Researcher: Which surface does this 94-residue minibinder cover on its target, a sequence from Actinoplanes 3-hydroxyacyl-CoA dehydrogenase?

The target is: MGASGDAKLAVKRFVRMCVEVLNGYRPAAHLRRLTLPAEAAEVVAEGLAGARRVAEMRRSRRGGDRRLQRAAPVAVLKVHLCEPRTGAVEVAVALVTGERTWAMALRLELHKDAWCATTLRLI

The starting binder is: MKVNLLGLPWEIEKSGNTYFIKLPKDFTFVELAAGIALAFSKSKQYFPLEENDVKNVIVETPKRTWRLKVEKKDGKIHVENEEGEVLIFEELKF

The predicted pose of the binder on its target:
């Protein structure tokens, strides 16, 4: 039995927000809205670190056109998930920025009928 | 062979159904299994995995060696550790 439809929708919503944060379209603090309060500081900090890493990568590219790189935002290549038990999903996301691929890992949990992020790690 | 996956240059050697992967940092079982599932779903050239195939994946990290079993069953990727814990991954269309 695969992950529930509600879990999949929650994963899509959170991944979209993460990508917006990484691209600088949204402040990392907005991740708090979809994150379990106890975990929010760490998730926001990871989003900030990710956005900084993307900005640094765009600024420090040598041998490439920085203007074209800034016009090629972070995109999702693949999302894989597992629901090891009811109410918890583990997610792996493949991302691409220009010619570089990288990933993020995240966990969502169901709390009082709401799916909340509990972990975000940019790898 | 080096593949840039999970933000890291994976050093991969393959012998039959066994993959030897060297990573420069440690991961939890969940993180590692997720990365492996992604690798086997992304590149059939480097990570062929047909339905009902079973692959042995040995991952060397700074703190330990992981011995994992990877199987594709019903279109989903199963990753099992030496303790018998299994994680089952499916692709989510985004």
């Amino acid at each position: 039995m695969g992950a529930s439809g509600d879990a999949k929708l929650a994963v899509k919503r959170f991944v979209r927000m993460c990508v917006e944060v990484l691209n600088g379209y949204r402040p990392a603090a907005h991740l708090r809205r979809l994150t379990l309060p106890a975990e929010a500081a760490e998730v926001v900090a990871e989003g900030l670190a990710g956005a900084r890493r993307v900005a640094e990568m765009r600024r420090s590219r040598r041998g490439g056109d920085r203007r074209l790189q800034r016009a090629a935002p972070v995109a999702v290549l693949k999302v894989h998930l597992c629901e090891p038990r009811t109410g918890a999903v583990e997610v792996a996301v493949a991302l691409v920025t220009g010619e570089r691929t990288w990933a993020m890992a995240l966990r969502l949990e169901l709390h009082k009928d709401a799916w909340c992020a509990t972990t975000l790690r940019l790898i | 062979m080096k593949v840039n996956l999970l933000g890291l240059p994976w050093e991969i050697e393959k012998s039959g159904n066994t993959y030897f992967i060297k990573l420069p940092k440690d991961f939890t079982f969940v993180e590692l299994a997720a990365g492996i599932a992604l690798a086997f779903s992304k590149s059939k050239q480097y990570f062929p995995l047909e339905e009902n195939d079973v692959k042995n994946v040995i991952v060397e990290t700074p703190k330990r060696t992981w011995r994992l079993k990877v199987e594709k069953k019903d279109g989903k990727i199963h990753v099992e550790n030496e303790e018998g814990e299994v994680l089952i991954f499916e692709e989510l269309k985004f």

Modeller: Its first helix lies across the target's strands, while its last strand and tail follow a strand edge to a neighbouring helix. All structures and outcomes here are computed, not measured.

Researcher: How does p.Ile88Met/p.Glu90Gly alter recognition of the target?

Modeller: Predicted recognition worsens. In the binder's last strand, Ile88 only grazes the target, but Glu90 makes a salt bridge to target Lys8 and hydrogen bonds to the backbones of Ala3 and Leu81. Glycine removes the carboxylate and may loosen the strand, though no reliable complex emerges to show this.

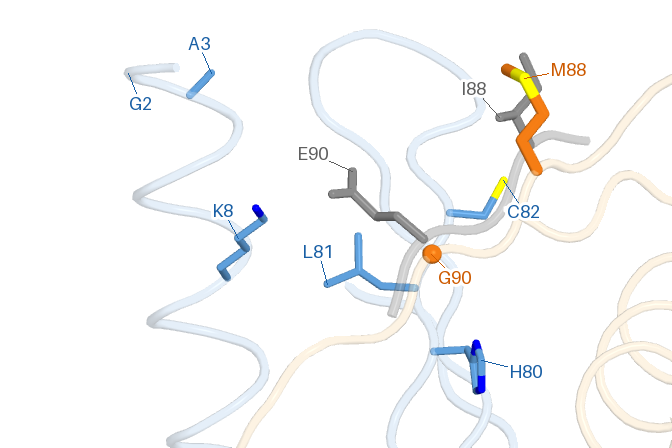
Substitutions p.Ile88Met/p.Glu90Gly with target Ala3, Lys8 and Leu81; old side chains are gray, new ones orange and target residues blue. Only one of the repeated predictions is pictured each time, with dashes for its possible hydrogen bonds; the text goes by what most predictions agree on, which may be fewer bonds.

Researcher: Is p.Ser41Gly/p.Leu87Ser/p.Glu90Tyr good or bad news?

Modeller: Bad news: predicted binding suffers, and the binder's placement is uncertain. Originally, helix residue Ser41 hydrogen-bonds to target His80, and strand residue Leu87 rests on target Cys82. Both shrink as binder Glu90 loses its charge, so the blame cannot be apportioned.

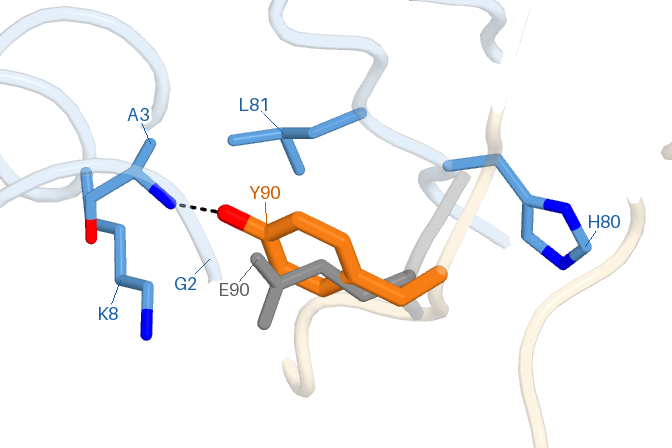
Substitution p.Glu90Tyr with target Ala3, Lys8 and Leu81.

Researcher: Is complex formation favoured or disfavoured by p.Ile88Phe/p.Glu90Lys?

Modeller: Disfavoured in the prediction, with no dependable bound structure. Lysine would put a positive charge near target Lys8, plausibly turning attraction into repulsion, but the bulky phenylalanine may contribute.

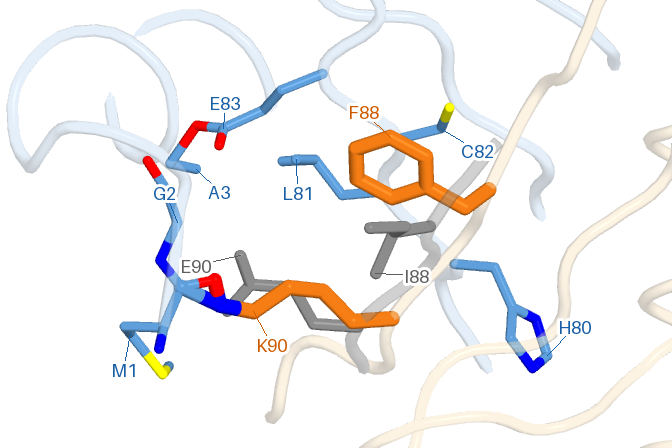
Substitutions p.Ile88Phe/p.Glu90Lys with target Ala3, Leu81 and Cys82.

Researcher: What's p.Phe94Leu likely to do to binding?

Modeller: Likely nothing, as modelled, so the start remains the current lead. The binder's terminal Phe94 nestles among target Lys12, Val15, Arg16, Val76 and Val79. Leucine retains Lys12, Val76 and Val79, suggesting a smaller hydrophobic group suffices.

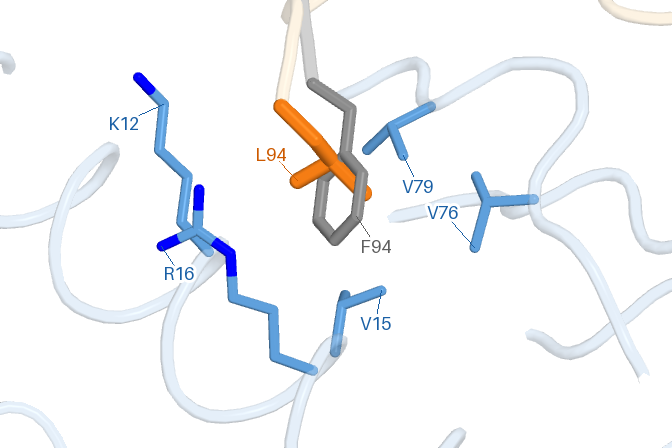
Substitution p.Phe94Leu with target Lys12, Val76 and Val79.

Researcher: Tell me plainly whether p.Glu91Gln/p.Phe94Thr helps or harms.

Modeller: It harms predicted binding and leaves the arrangement unresolved. Glutamine cannot keep the salt bridge from strand residue Glu91 to target Lys78, and threonine offers the terminal pocket little hydrophobic surface. Either could matter.

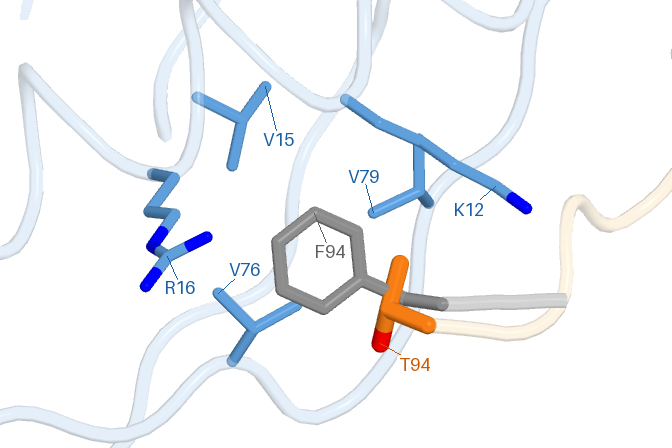
Substitution p.Phe94Thr with target Val15, Val76 and Val79.

Researcher: Against the current lead, would p.Lys25Ala/p.Ala34Ser/p.Phe94Trp raise or lower binding?

Modeller: Neither; expected binding is about the same. Tryptophan keeps phenylalanine's partners. Removing loop residue Lys25 takes a like charge away from target Arg121, but helix residue Ser34 only skims target Ala92, where alanine packs, and binder Phe27 leaves target Ile123. Gains and losses may cancel.

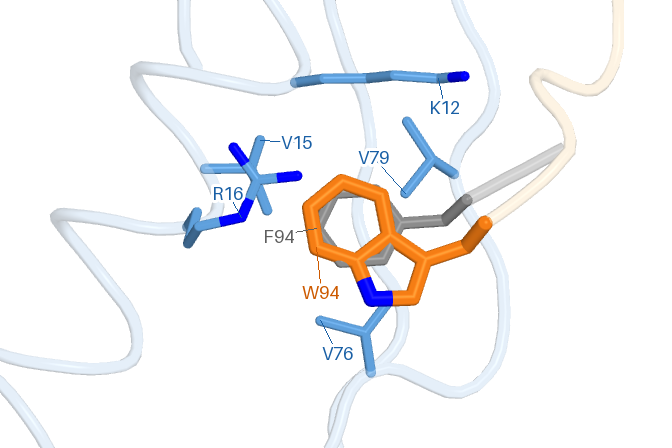
Substitution p.Phe94Trp with target Lys12, Val15 and Arg16.

Researcher: How does p.Leu6Lys/p.Glu31Asn/p.Glu90Phe affect recognition?

Modeller: Computed recognition worsens, without a trustworthy docking arrangement. Loop residue Leu6 originally touches target Ala103 and Ile123, a nonpolar patch that probably suits lysine poorly. The other substitutions remove the salt-bridge partners of target Arg121 and Lys8.

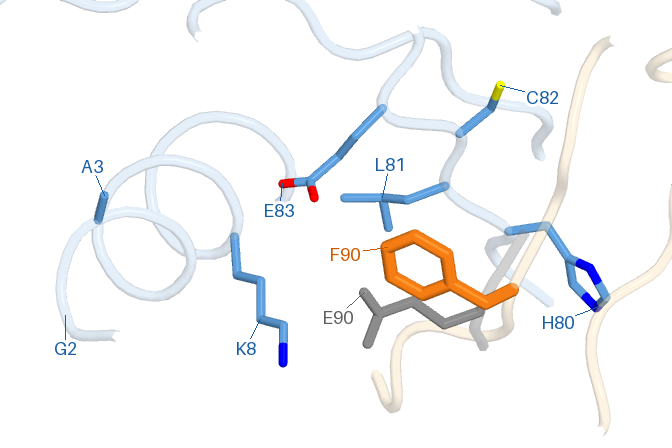
Substitution p.Glu90Phe with target Ala3, Lys8 and Leu81.

Researcher: Does p.Lys42Leu mean good or bad news for binding?

Modeller: Very good news: predicted binding rises greatly, and this becomes the current lead. Lys42, on the binder's first helix, hardly reaches target Leu77, Lys78 and Thr101. Leucine settles against Leu77, Lys78 and Ala94, probably burying hydrophobic surface while removing a positive charge beside Lys78. Binder Leu6 and Leu8 also gain contacts.

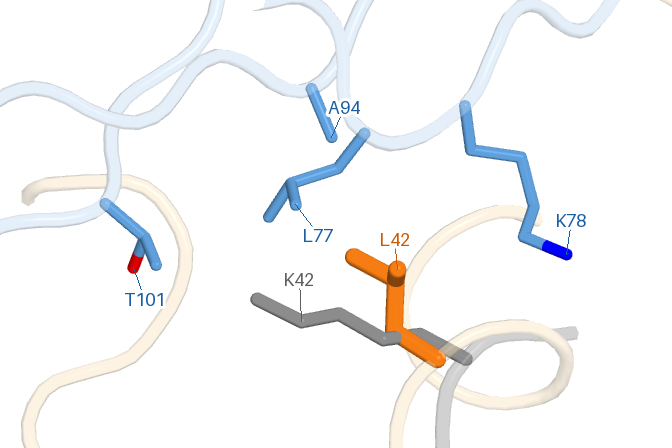
Substitution p.Lys42Leu with target Leu77, Lys78 and Ala94.

Researcher: Does p.Ser41Lys/p.Ile88Val favour or disfavour the complex?

Modeller: It disfavours the modelled complex. In the current lead, Ser41 hydrogen-bonds to target Lys78 and His80, whereas lysine merely leans on His80. Binder position 88 stays peripheral, so the lost bonds and added charge are the likelier causes.

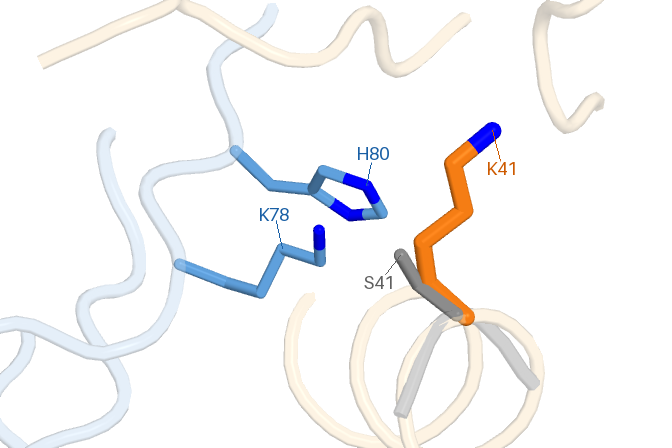
Substitution p.Ser41Lys with target Lys78 and His80.

Researcher: What is the likely effect of p.Leu6Phe?

Modeller: Diminished binding, by prediction. Leu6 contacts target Ala94 and Ala103, and its backbone hydrogen-bonds to Thr101. Phenylalanine keeps Ala103 and reaches Trp102 but loses the other two, suggesting the ring fits this loop position less well.

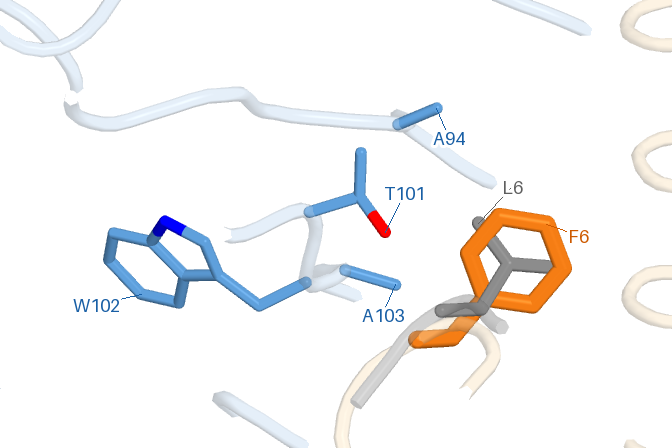
Substitution p.Leu6Phe with target Ala94, Thr101, Trp102 and Ala103.

Researcher: Does p.Val30Pro/p.Gly35Leu/p.Ser43Tyr help or harm?

Modeller: It helps predicted binding, and all three join Leu42 in the current lead. In the helix, Pro30 meets the target's Glu90 as valine does, and Leu35 newly brushes target Ala92, Ala103 and Ile123. Loop residue Tyr43 grazes target Thr101. Binder Asp26 and Phe27 now engage target Arg121, so the helix and preceding loop may sit better, though no single substitution can take the credit.

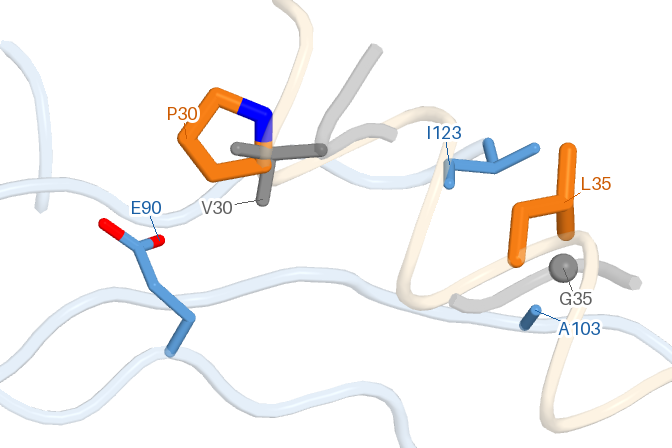
Substitutions p.Val30Pro/p.Gly35Leu with target Glu90, Ala103 and Ile123.

Researcher: Would p.Glu90Met raise or lower binding relative to the current lead?

Modeller: It is expected to lower it. Methionine keeps the backbone hydrogen bond and packing with target Leu81, but loses the Lys8 salt bridge and the bond to Ala3. Since this substitution comes alone, it points to the carboxylate itself as valuable.

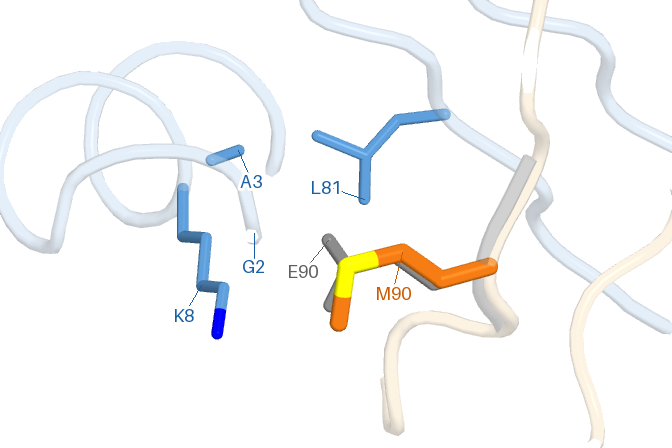
Substitution p.Glu90Met with target Gly2, Ala3, Lys8 and Leu81.

Researcher: How does recognition change with p.Glu31His?

Modeller: It worsens in the prediction. Helix residue Glu31 forms a salt bridge with target Arg121. Histidine lies against Arg121 and Ala105, while binder Asp26 and Phe27 lose their hold on that arginine. Packing apparently cannot replace the charge pair.

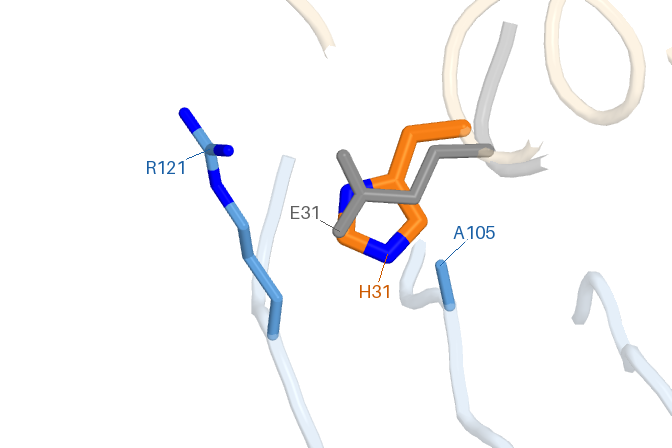
Substitution p.Glu31His with target Ala105 and Arg121.

Researcher: What's the news on p.Leu38Phe/p.Phe94Leu?

Modeller: Bad: modelled binding suffers. Helix position 38 still touches target Lys78, His80, Ala92, Val93 and Ala94, but binder Leu6 and Leu8 lose packing. Since p.Phe94Leu alone is neutral in the starting design, I suspect the larger Phe38 displaces its neighbours.

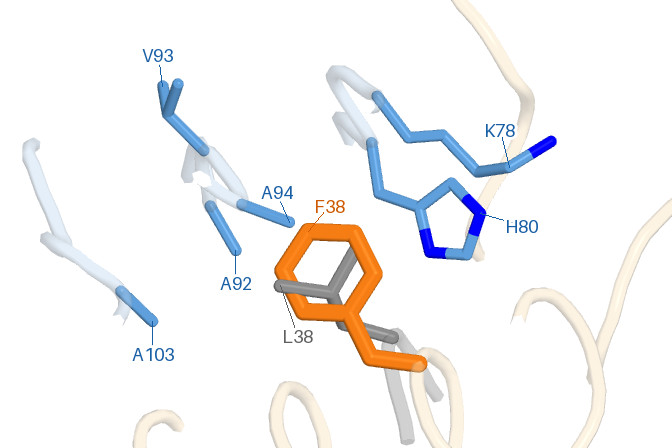
Substitution p.Leu38Phe with target His80, Ala92 and Ala94.

Researcher: Is association favoured or disfavoured by p.Leu6Phe/p.Lys93Glu/p.Phe94Gln?

Modeller: Disfavoured, as computed. Phe6 again loses target Ala94. In the tail, Glu93 lacks the backbone hydrogen bond that Lys93 makes to target Lys12, and polar Gln94 all but leaves the pocket, just skimming Val76. Each could contribute.

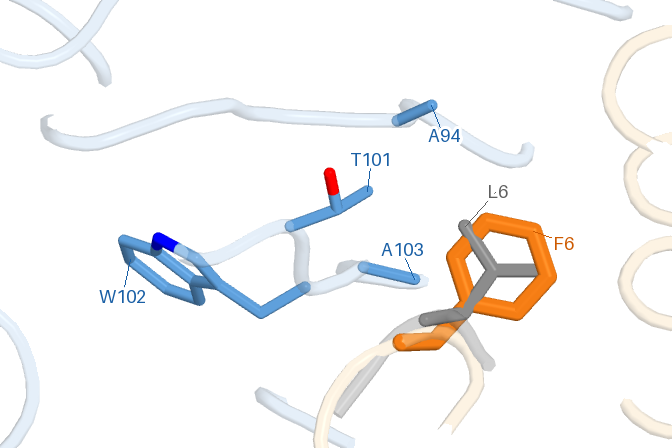
Substitution p.Leu6Phe with target Ala94, Trp102 and Ala103.

Researcher: What's p.Leu87Met/p.Glu90Ile/p.Leu92Val likely to do?

Modeller: Likely diminish binding, the prediction says. Backbone pairing survives, but Ile90 loses the polar links to target Ala3 and Lys8. In the tail, the shorter Val92 misses target Lys8, Val11 and Lys12, which leucine reaches. Met87 keeps target Cys82 but loses Pro84. Strand pairing seems to need side-chain support.

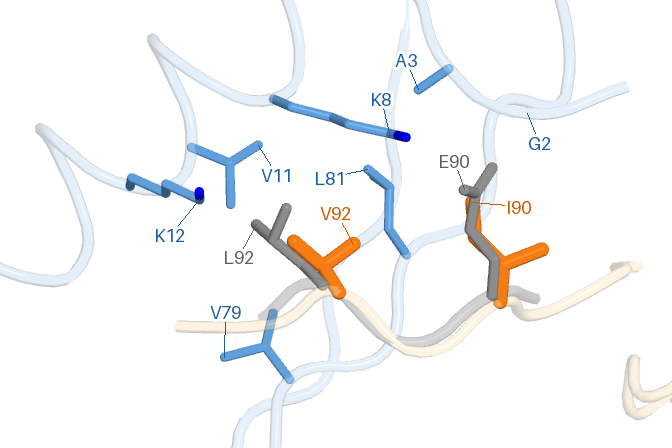
Substitutions p.Glu90Ile/p.Leu92Val with target Lys8, Val11, Val79 and Leu81.

Researcher: Plainly, does p.Lys25Leu/p.Ala37Ile help or harm?

Modeller: It helps predicted binding, and both enter the current lead. Helix residue Ala37 scarcely reaches target His80, whereas isoleucine fits against His80 and Ala92. Leu25 remains marginal but removes a positive charge near target Arg121. Added packing, reduced repulsion or both could explain the gain.

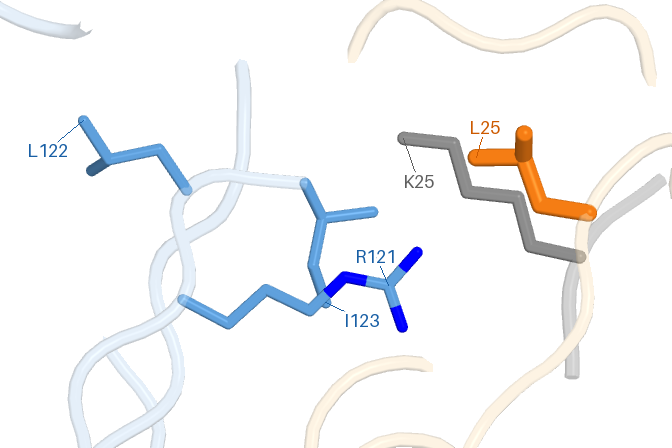
Substitution p.Lys25Leu with target Arg121, Leu122 and Ile123.

Researcher: Would p.Ile88Met/p.Glu91Phe raise or lower binding?

Modeller: Neither; expected binding is about level, so the current lead stands. Phe91 gives up the salt bridge but still lies against target Lys78, while Met88 gains target Met1. New packing may offset the lost charge pair.

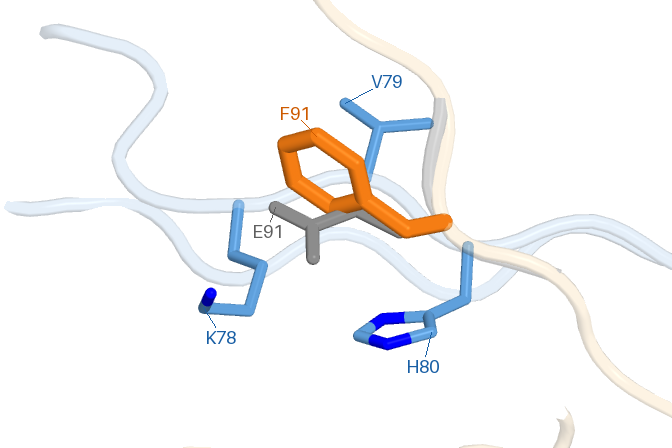
Substitution p.Glu91Phe with target Lys78, Val79 and His80.

Researcher: Which design ranks highest overall?

Modeller: The one carrying p.Lys25Leu/p.Val30Pro/p.Gly35Leu/p.Ala37Ile/p.Lys42Leu/p.Ser43Tyr. It is predicted to bind far better than the start, with a confidently modelled interface.

Its sequence is: MKVNLLGLPWEIEKSGNTYFIKLPLDFTFPELAALIILAFSLYKQYFPLEENDVKNVIVETPKRTWRLKVEKKDGKIHVENEEGEVLIFEELKF

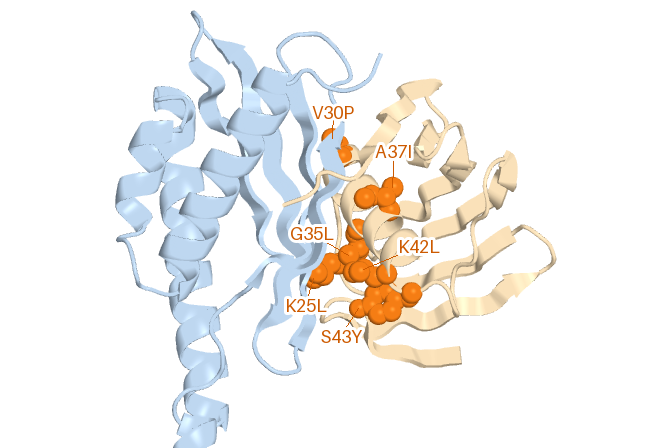
The whole final complex, with the target pale blue, the binder pale orange and side chains that differ from the start as orange spheres.

Researcher: What does this target want from a binder?

Modeller: The predictions favour aliphatic side chains on the helix covering the target's strands: Leu42 most clearly, alongside Leu38 and Ile37, with small, polar Ser41 bonding to target His80. Support for Leu25, Pro30, Leu35, Ile37 and Tyr43 comes only from grouped substitutions. They also favour glutamates at binder positions 31 and 90, facing target Arg121 and Lys8, and a paired strand leading into Leu92 and a hydrophobic residue at 94, where phenylalanine, leucine or tryptophan appears to serve.

On the binder, they argue against losing either glutamate, placing lysine at 41 or 42, or using phenylalanine at 6. Less certainly, they disfavour phenylalanine at 38, a shorter side chain at 92 and a polar one at 94.